Designing a nanobody against a fungal glutaredoxin domain

The target is a glutaredoxin domain-containing protein from Fungi incertae sedis: MSRAALDKINQLIASNAVMVFSKSYCPYCRRAKGALDDLKVAYNALELDMTNDGSDLQAALKELTGQRTVPNIFIHQKHIGGCDDLLAGITNQSVQQLLTSKST

The starting binder is a nanobody, numbered sequentially along its chain: EVQLLESGGGEVQPGGSLRLSCAASGFTVSNEPMSWYRQAPGKQREWVSVIYSDGDTDYAESVKGRFTISRDNAKNTLYLQMSSLRAEDTAVYYCAKYGYSEDDDYAYWGQGTLVTVKP

Backbone model:
Amino acid sequence: MSRAALDKINQLIASNAVMVFSKSYCPYCRRAKGALDDLKVAYNALELDMTNDGSDLQAALKELTGQRTVPNIFIHQKHIGGCDDLLAGITNQSVQQLLTSKST
Amino acid sequence: EVQLLESGGGEVQPGGSLRLSCAASGFTVSNEPMSWYRQAPGKQREWVSVIYSDGDTDYAESVKGRFTISRDNAKNTLYLQMSSLRAEDTAVYYCAKYGYSEDDDYAYWGQGTLVTVKP
Repeated sequence: MSRAALDKINQLIASNAVMVFSKSYCPYCRRAKGALDDLKVAYNALELDMTNDGSDLQAALKELTGQRTVPNIFIHQKHIGGCDDLLAGITNQSVQQLLTSKST
Repeated sequence: EVQLLESGGGEVQPGGSLRLSCAASGFTVSNEPMSWYRQAPGKQREWVSVIYSDGDTDYAESVKGRFTISRDNAKNTLYLQMSSLRAEDTAVYYCAKYGYSEDDDYAYWGQGTLVTVKP
């Protein structure tokens, strides 16, 4: 795990209300993005398989969160988890609550 | 070992139809998401369609209404029914299986099958 990778991960999480670390060939990443699109939620995604430092970033995400897998999702700097975690959070409304909690 | 063998490609006139097949071995096709991708000359590989283990499907906007993904669990085979084909559908088509290792995520790809839609 590199310090530069950890700094980049933290900067992306901090600068994006919804941040999705993804791989372009991952069907669960696609499902997660589809769920966000259905909610009309803007998100940023970084495709780890399409960046030179992608494996370093994935290792930094594992160190930061304990989660090695994609999608790896953050909303207002909170670690949501993967696709199943996002879908469960949408079903129980916790994702929607988190998305609106910063407005006041 | 995981193997994916695409077939069914060929030359077709605009407006025509083809059915692509992907024979899978080394895993059960219904237990995992299965996808089709394509790569046109000089372009990046792009996603076409997915069928999830629960049977839910999705399609790229450029192929919605024209392509249908399906599977035959008894034959352990994935299909892509293509209709209303256009010149921009010319590409090598790949089926793909998503997988994990303990250290990384990756995809298994077939060798591809060429679809050429004549101008």

However plausible they look, all structures and binding effects here are computed predictions, not measurements.

Can the binder take Y to V at position 52, D to L at position 104 and D to M at position 105 without losing affinity? No, predicted affinity falls sharply. In the starting design, Y52 in CDR2 lies against the target's P27 and R31 and hydrogen-bonds to the P27 backbone. In CDR3, D104 forms a salt bridge with target K23, while D105 hydrogen-bonds with target Y25, Q58 and V70. Hydrophobic side chains probably cannot stand in for these polar ones, but no reliable complex emerges, and the blame cannot be divided.

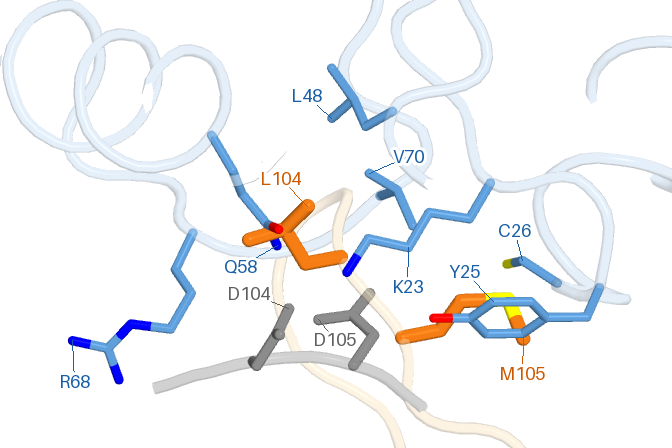
D to M at 105 and D to L at 104, overlaid on the earlier pose near target K23, Y25, Q58 and V70, with old side chains gray, new ones orange and target residues blue. In every panel, a dashed line is a polar contact in that particular model; the text counts only contacts that most of the models share.

Say we engineer D to E at position 54 into the starting binder. Gain, loss, or no real change? No real change is predicted. Either acid forms a salt bridge with the target's R31, so the pairing seems to allow a little extra length. The starting design remains the best design so far.

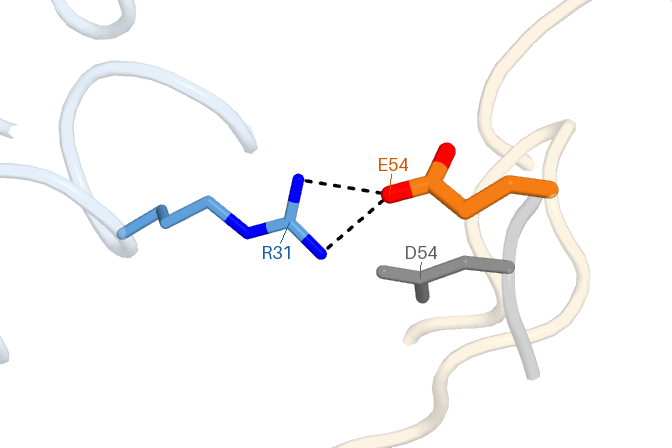
D to E at 54, with target R31.

What happens to binding with V to M at position 50, Y to V at position 98 and A to L at position 107? It is predicted to drop steeply, and the binder can no longer be placed with confidence. Originally, V50 grazes the target's P27, A107 rests against its Y25, and Y98 spreads across its Y25, C26, P27 and Y28. Losing that broad aromatic surface is a plausible cause, though the two bulkier side chains may contribute.

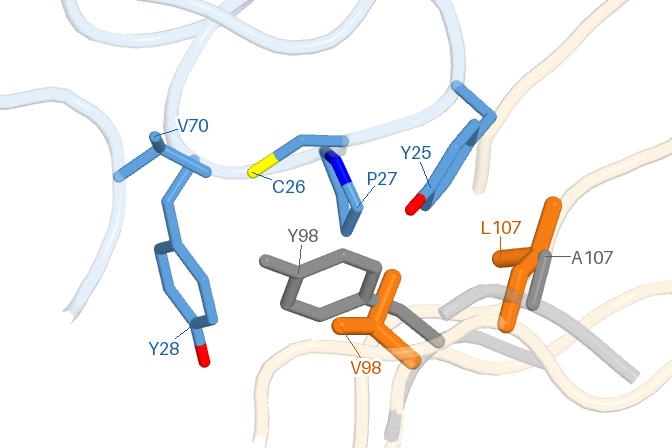
Y to V at 98 and A to L at 107, with target Y25 through Y28.

So if we introduce P to V at position 33, D to I at position 56 and Y to D at position 98, does binding go down? Yes, modelled binding drops. V33 keeps proline's contacts with target P27 and Y28, but I56 merely leans on target R31, where aspartate makes a salt bridge. D98 reaches only P27 of the stretch that tyrosine covers. The binder shifts, and its E102 pairs with target R68 while its D104 parts from target K23, apparently a poor exchange overall.

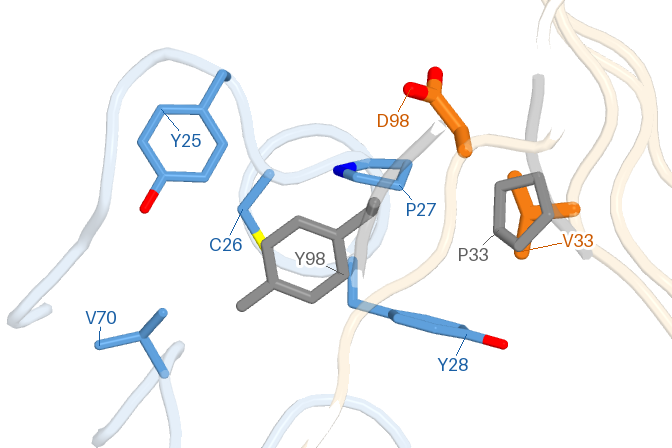
Y to D at 98 and P to V at 33, with target Y25 through Y28.

Is D to H at position 104 tolerated without loss of affinity? Yes, predicted affinity is about unchanged. The salt bridge to the target's K23 disappears, and histidine finds no lasting partner. This suggests that the bridge, attractive as it looks, contributes little. With no gain, the replacement is not kept.

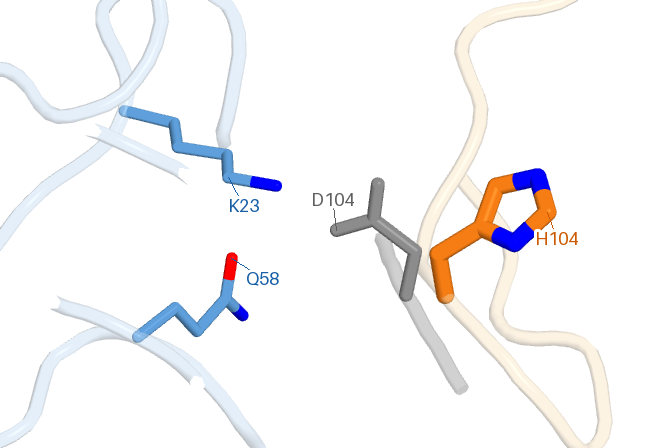
D to H at 104, with target K23 and Q58.

Suppose the binder gets P to F at position 33 and Y to Q at position 52. Gain, loss, or neither? A predicted loss. F33 still meets the target's P27 and Y28, but Q52 holds none of tyrosine's contacts. The binder's D54 and D56 also lose their salt bridges to target R31, and its Y100 leaves target T69. Either replacement could be unsettling CDR2.

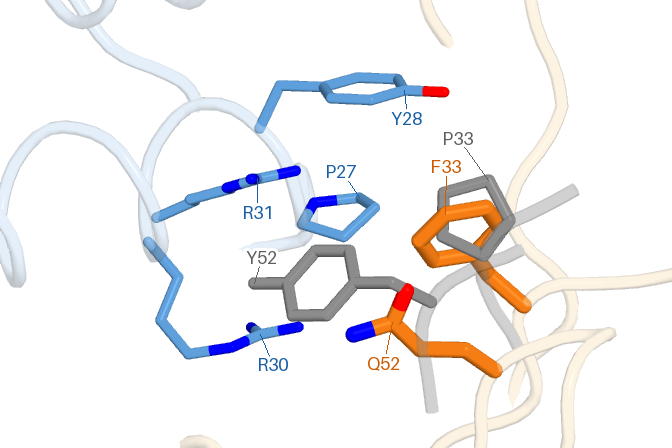
P to F at 33 and Y to Q at 52, with target P27, Y28, R30 and R31.

What happens to binding in the candidate with E to D at position 32? It is expected to stay put. Neither acid at this CDR1 position stays in touch with the target, and the charge is conserved. The binder's Y52 picks up a contact with target Y28, without evident benefit.

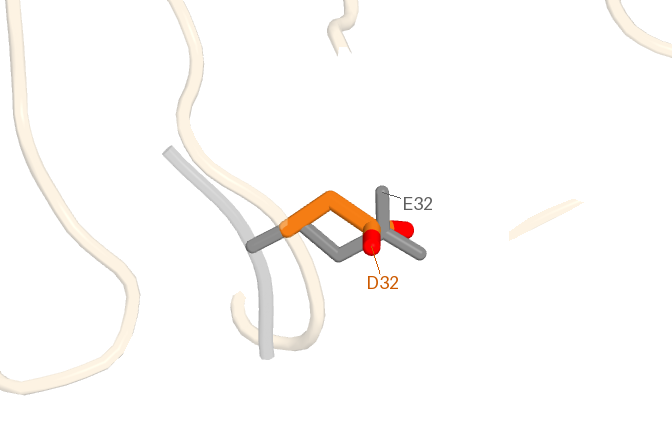
E to D at 32, with no target residue near enough to draw.

If we introduce E to M at position 102, does binding go down? No, computed binding holds steady. The glutamate only brushes the target's R68, and methionine makes no persistent contact, so there seems to be little at stake. The starting design is still the best design so far.

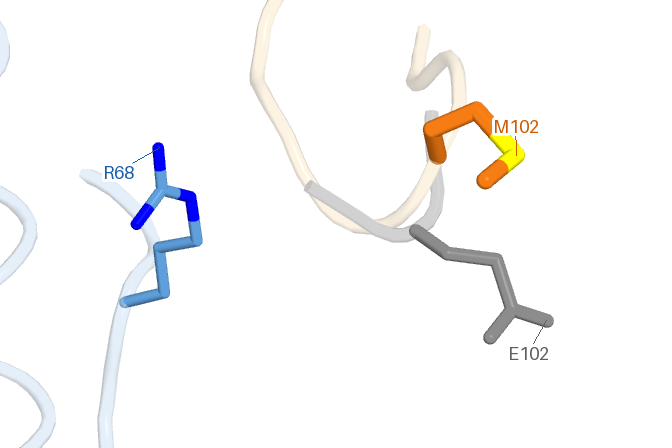
E to M at 102, with target R68.

Is P to W at position 33 tolerated? No, predicted affinity suffers badly, and no dependable bound arrangement is found. The small proline ring sits against the target's P27 and Y28, where tryptophan is probably too large to fit. Because this replacement comes alone, the loss belongs to position 33.

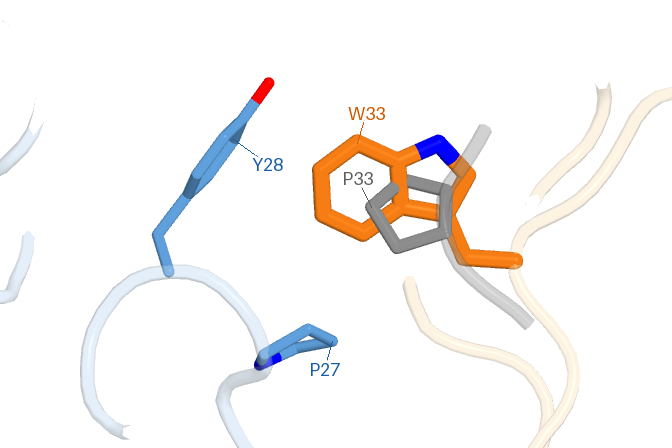
P to W at 33, with target P27 and Y28.

Say we build in Y to V at position 52 and Y to W at position 106. Gain, loss, or no real change? A large predicted loss. Either aromatic at 106 only skims the target's Y25, whereas V52 gives up tyrosine's hold on target P27 and R31. Both salt bridges to R31 vanish too, as in the candidate with glutamine at 52, and new contacts from the binder's Y37 to target S24 and R30 do not compensate. Y52 may therefore brace its whole loop, although it is not changed alone.

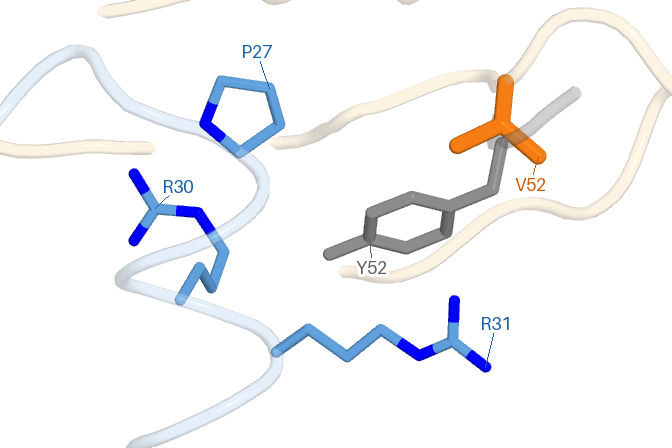
Y to V at 52, with target P27, R30 and R31.

What becomes of binding with Y to H at position 98 and Y to F at position 100? It goes down in the prediction. H98 still covers the target's Y25, C26 and P27 but misses Y28. F100 keeps the contact with target T69 and adds one with Y28. The smaller ring at 98 may be the cost, though the missing hydroxyl at 100 cannot be excluded.

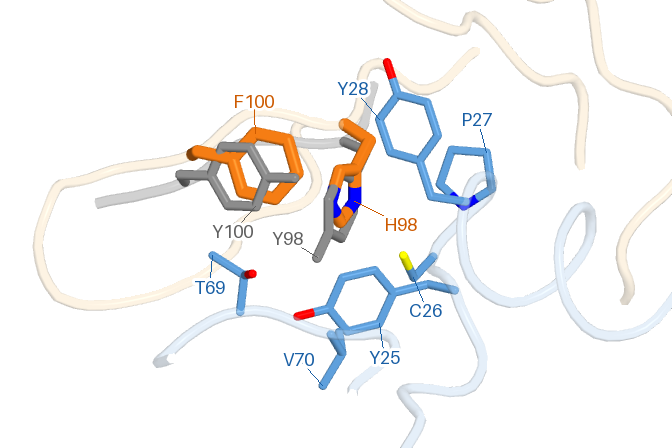
Y to H at 98 and Y to F at 100, with target Y25 through Y28 and T69.

So if we make D to Y at position 54 and D to T at position 104, does binding fall? Yes, it is modelled to fall. Y54 has no stable contact to replace the salt bridge with target R31, while T104 trades its salt bridge for hydrogen bonds to target K23 and Q58. Since position 104 tolerates histidine, the lost charge at 54 is the likelier cause.

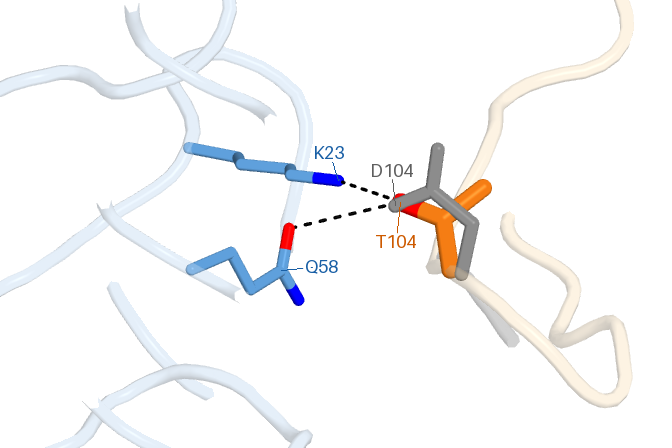
D to T at 104, with target K23 and Q58.

Are Y to L at position 98 and D to L at position 105 tolerated together? No, computed affinity is far lower, and the binder's placement becomes uncertain. Leucine offers neither the flat ring that spans target Y25 through Y28 nor a side chain able to hydrogen-bond with target Q58 and V70. Hydrophobicity alone appears insufficient at one or both positions.

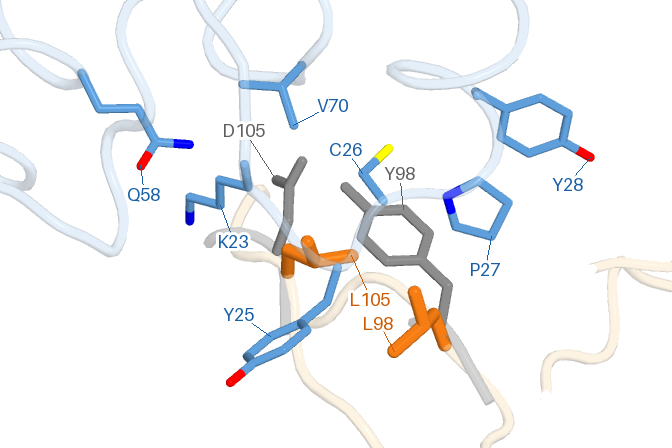
D to L at 105 and Y to L at 98, with target K23, Y25 through Y28, Q58 and V70.

Say we combine E to D at position 32, D to G at position 56 and A to H at position 107. Gain, loss, or no real change? A predicted gain. H107 sets a ring against the target's Y25 where alanine offers a methyl group. The binder's D105 also settles against Y25, although its Y37 loses a hydrogen bond to that residue's backbone. G56 gives up a salt bridge to target R31, and D32 still has no regular partner. Better enclosure of Y25 is a reasonable explanation, but histidine is not tested alone. All three replacements carry forward in the new best design so far.

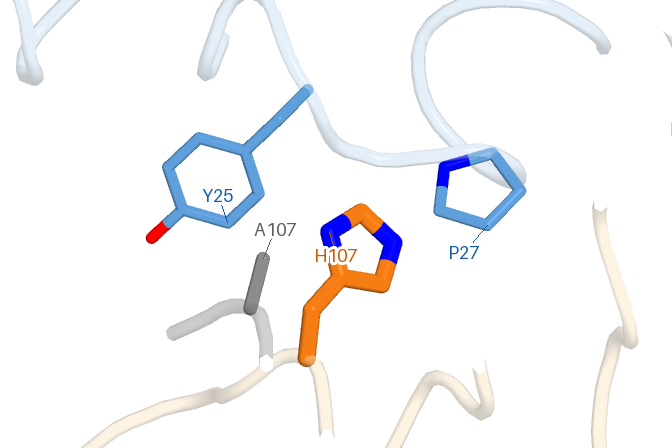
A to H at 107, with target Y25 and P27.

What happens when this design receives Y to R at position 106? Binding is predicted to weaken. Neither side chain consistently touches the target, so the effect is presumably indirect, through the shape of CDR3. The binder's Y98 loses target Y28 and its D104 loses target K23, while its Y100 gains Y28 and its E102 pairs with target K62. Tyrosine stays.

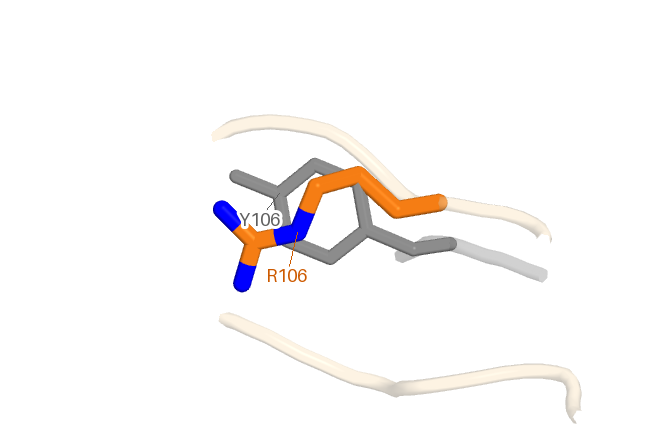
Y to R at 106, with no target residue near enough to draw.

If we introduce Y to S at position 98 and D to Y at position 104, does binding go down? Yes, expected binding declines. Serine retains only target P27 from the stretch under Y98. Y104 gives up the salt bridge to target K23 and lies against target Y28, while the binder's D105 no longer nestles against target Y25. An aromatic ring added elsewhere apparently does not make up for the one removed, and neither replacement is kept.

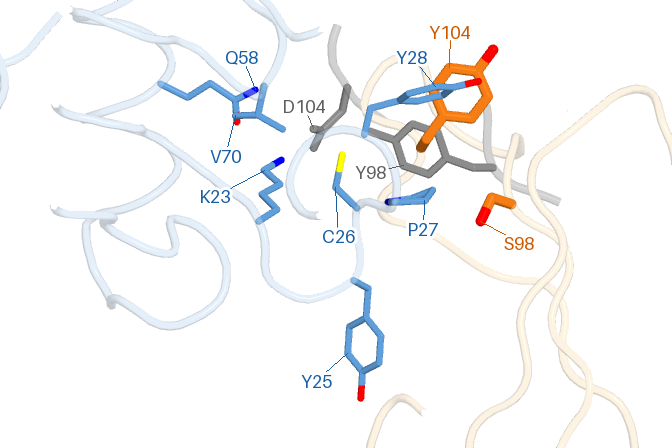
Y to S at 98 and D to Y at 104, with target K23 and Y25 through Y28.

Are S to P at position 53 and Y to Q at position 100 tolerated without loss of affinity? Yes, and predicted affinity even improves. Q100 preserves tyrosine's contact with the target's T69 and adds a hydrogen bond to the backbone of its V70. The backbone of the binder's E102 also bonds to target R68. P53 lightly touches target Y28, where serine has no regular contact, and may stiffen CDR2. Either replacement could be responsible, and both join the best design so far.

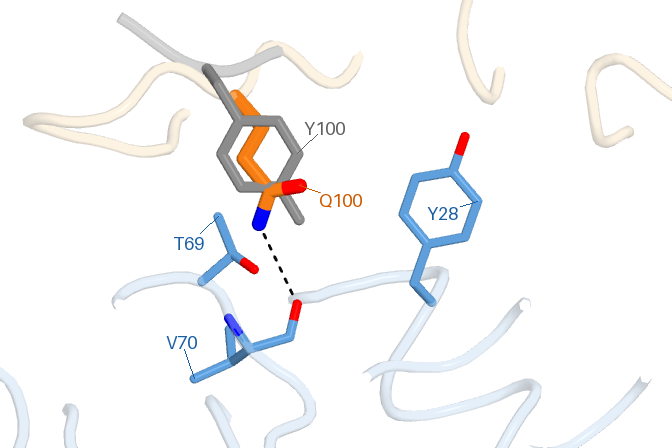
Y to Q at 100, with target Y28, T69 and V70.

Suppose we now add G to S at position 99. Gain, loss, or no real change? A gain in modelled binding. The contacts do not explain it: neither residue steadily engages the target, and the backbone bond from binder E102 to target R68 is lost. Serine might restrict a flexible stretch of CDR3. This candidate becomes the best design so far.

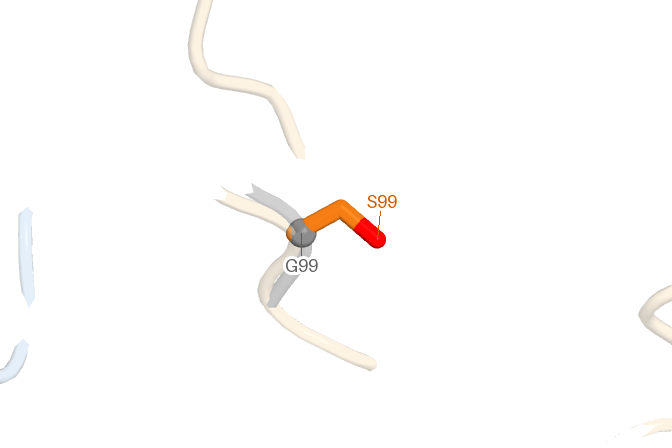
G to S at 99, with no target residue near enough to draw.

So if we introduce D to W at position 54, does binding go down? Yes, it is predicted to drop. Tryptophan lies against the target's Y28 and R31 but cannot form aspartate's salt bridge, and the binder's D105 loses its backbone hydrogen bond to target Y25. Together with the glutamate and tyrosine candidates, this suggests that charge matters more than contact area at 54. Aspartate stays.

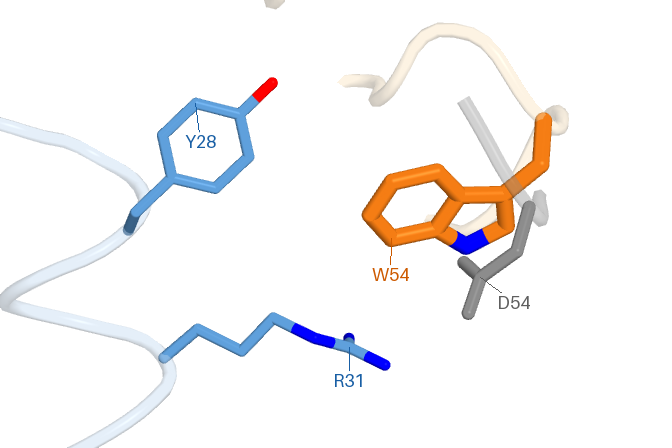
D to W at 54, with target Y28 and R31.

The best design overall is the candidate that adds serine at position 99: EVQLLESGGGEVQPGGSLRLSCAASGFTVSNDPMSWYRQAPGKQREWVSVIYPDGGTDYAESVKGRFTISRDNAKNTLYLQMSSLRAEDTAVYYCAKYSQSEDDDYHYWGQGTLVTVKP

It differs from the start by D32, P53, G56, S99, Q100 and H107. It is predicted to bind far better, and its interface is modelled with confidence.

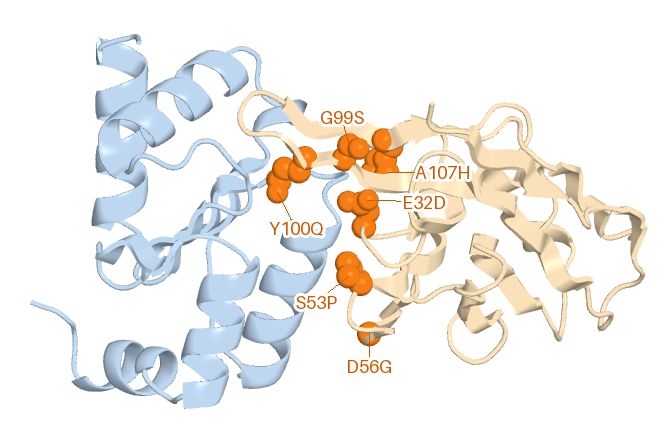
The whole final complex, with the target pale blue, the binder pale orange and side chains that differ from the start as orange spheres.

The predictions favor a binder that covers the target's stretch from Y25 to Y28 with well-fitted rings: tyrosine at 98 across all of it, compact proline at 33 against P27 and Y28, and histidine at 107 on Y25. Along the target's helix, they favor tyrosine at 52 to bond with the P27 backbone and lie against R31, and an acid at 54 to pair with that arginine. The framework's W47, never varied, rests on target R30.

In CDR3, the favored design keeps aspartate at 105, which ends up with a salt bridge to target K23 and hydrogen bonds to target Y25. Glutamine at 100 reaches target T69 and the V70 backbone, and serine is preferred to glycine at 99. The binder's acids at 56, 102 and 104 appear dispensable.

The predictions argue against tryptophan at 33, aromatics at 54 and arginine at 106. Every candidate that replaces Y52, Y98 or D105 also fares worse, always alongside other replacements, so the cautious reading is to keep all three and seek gains in the positions around them.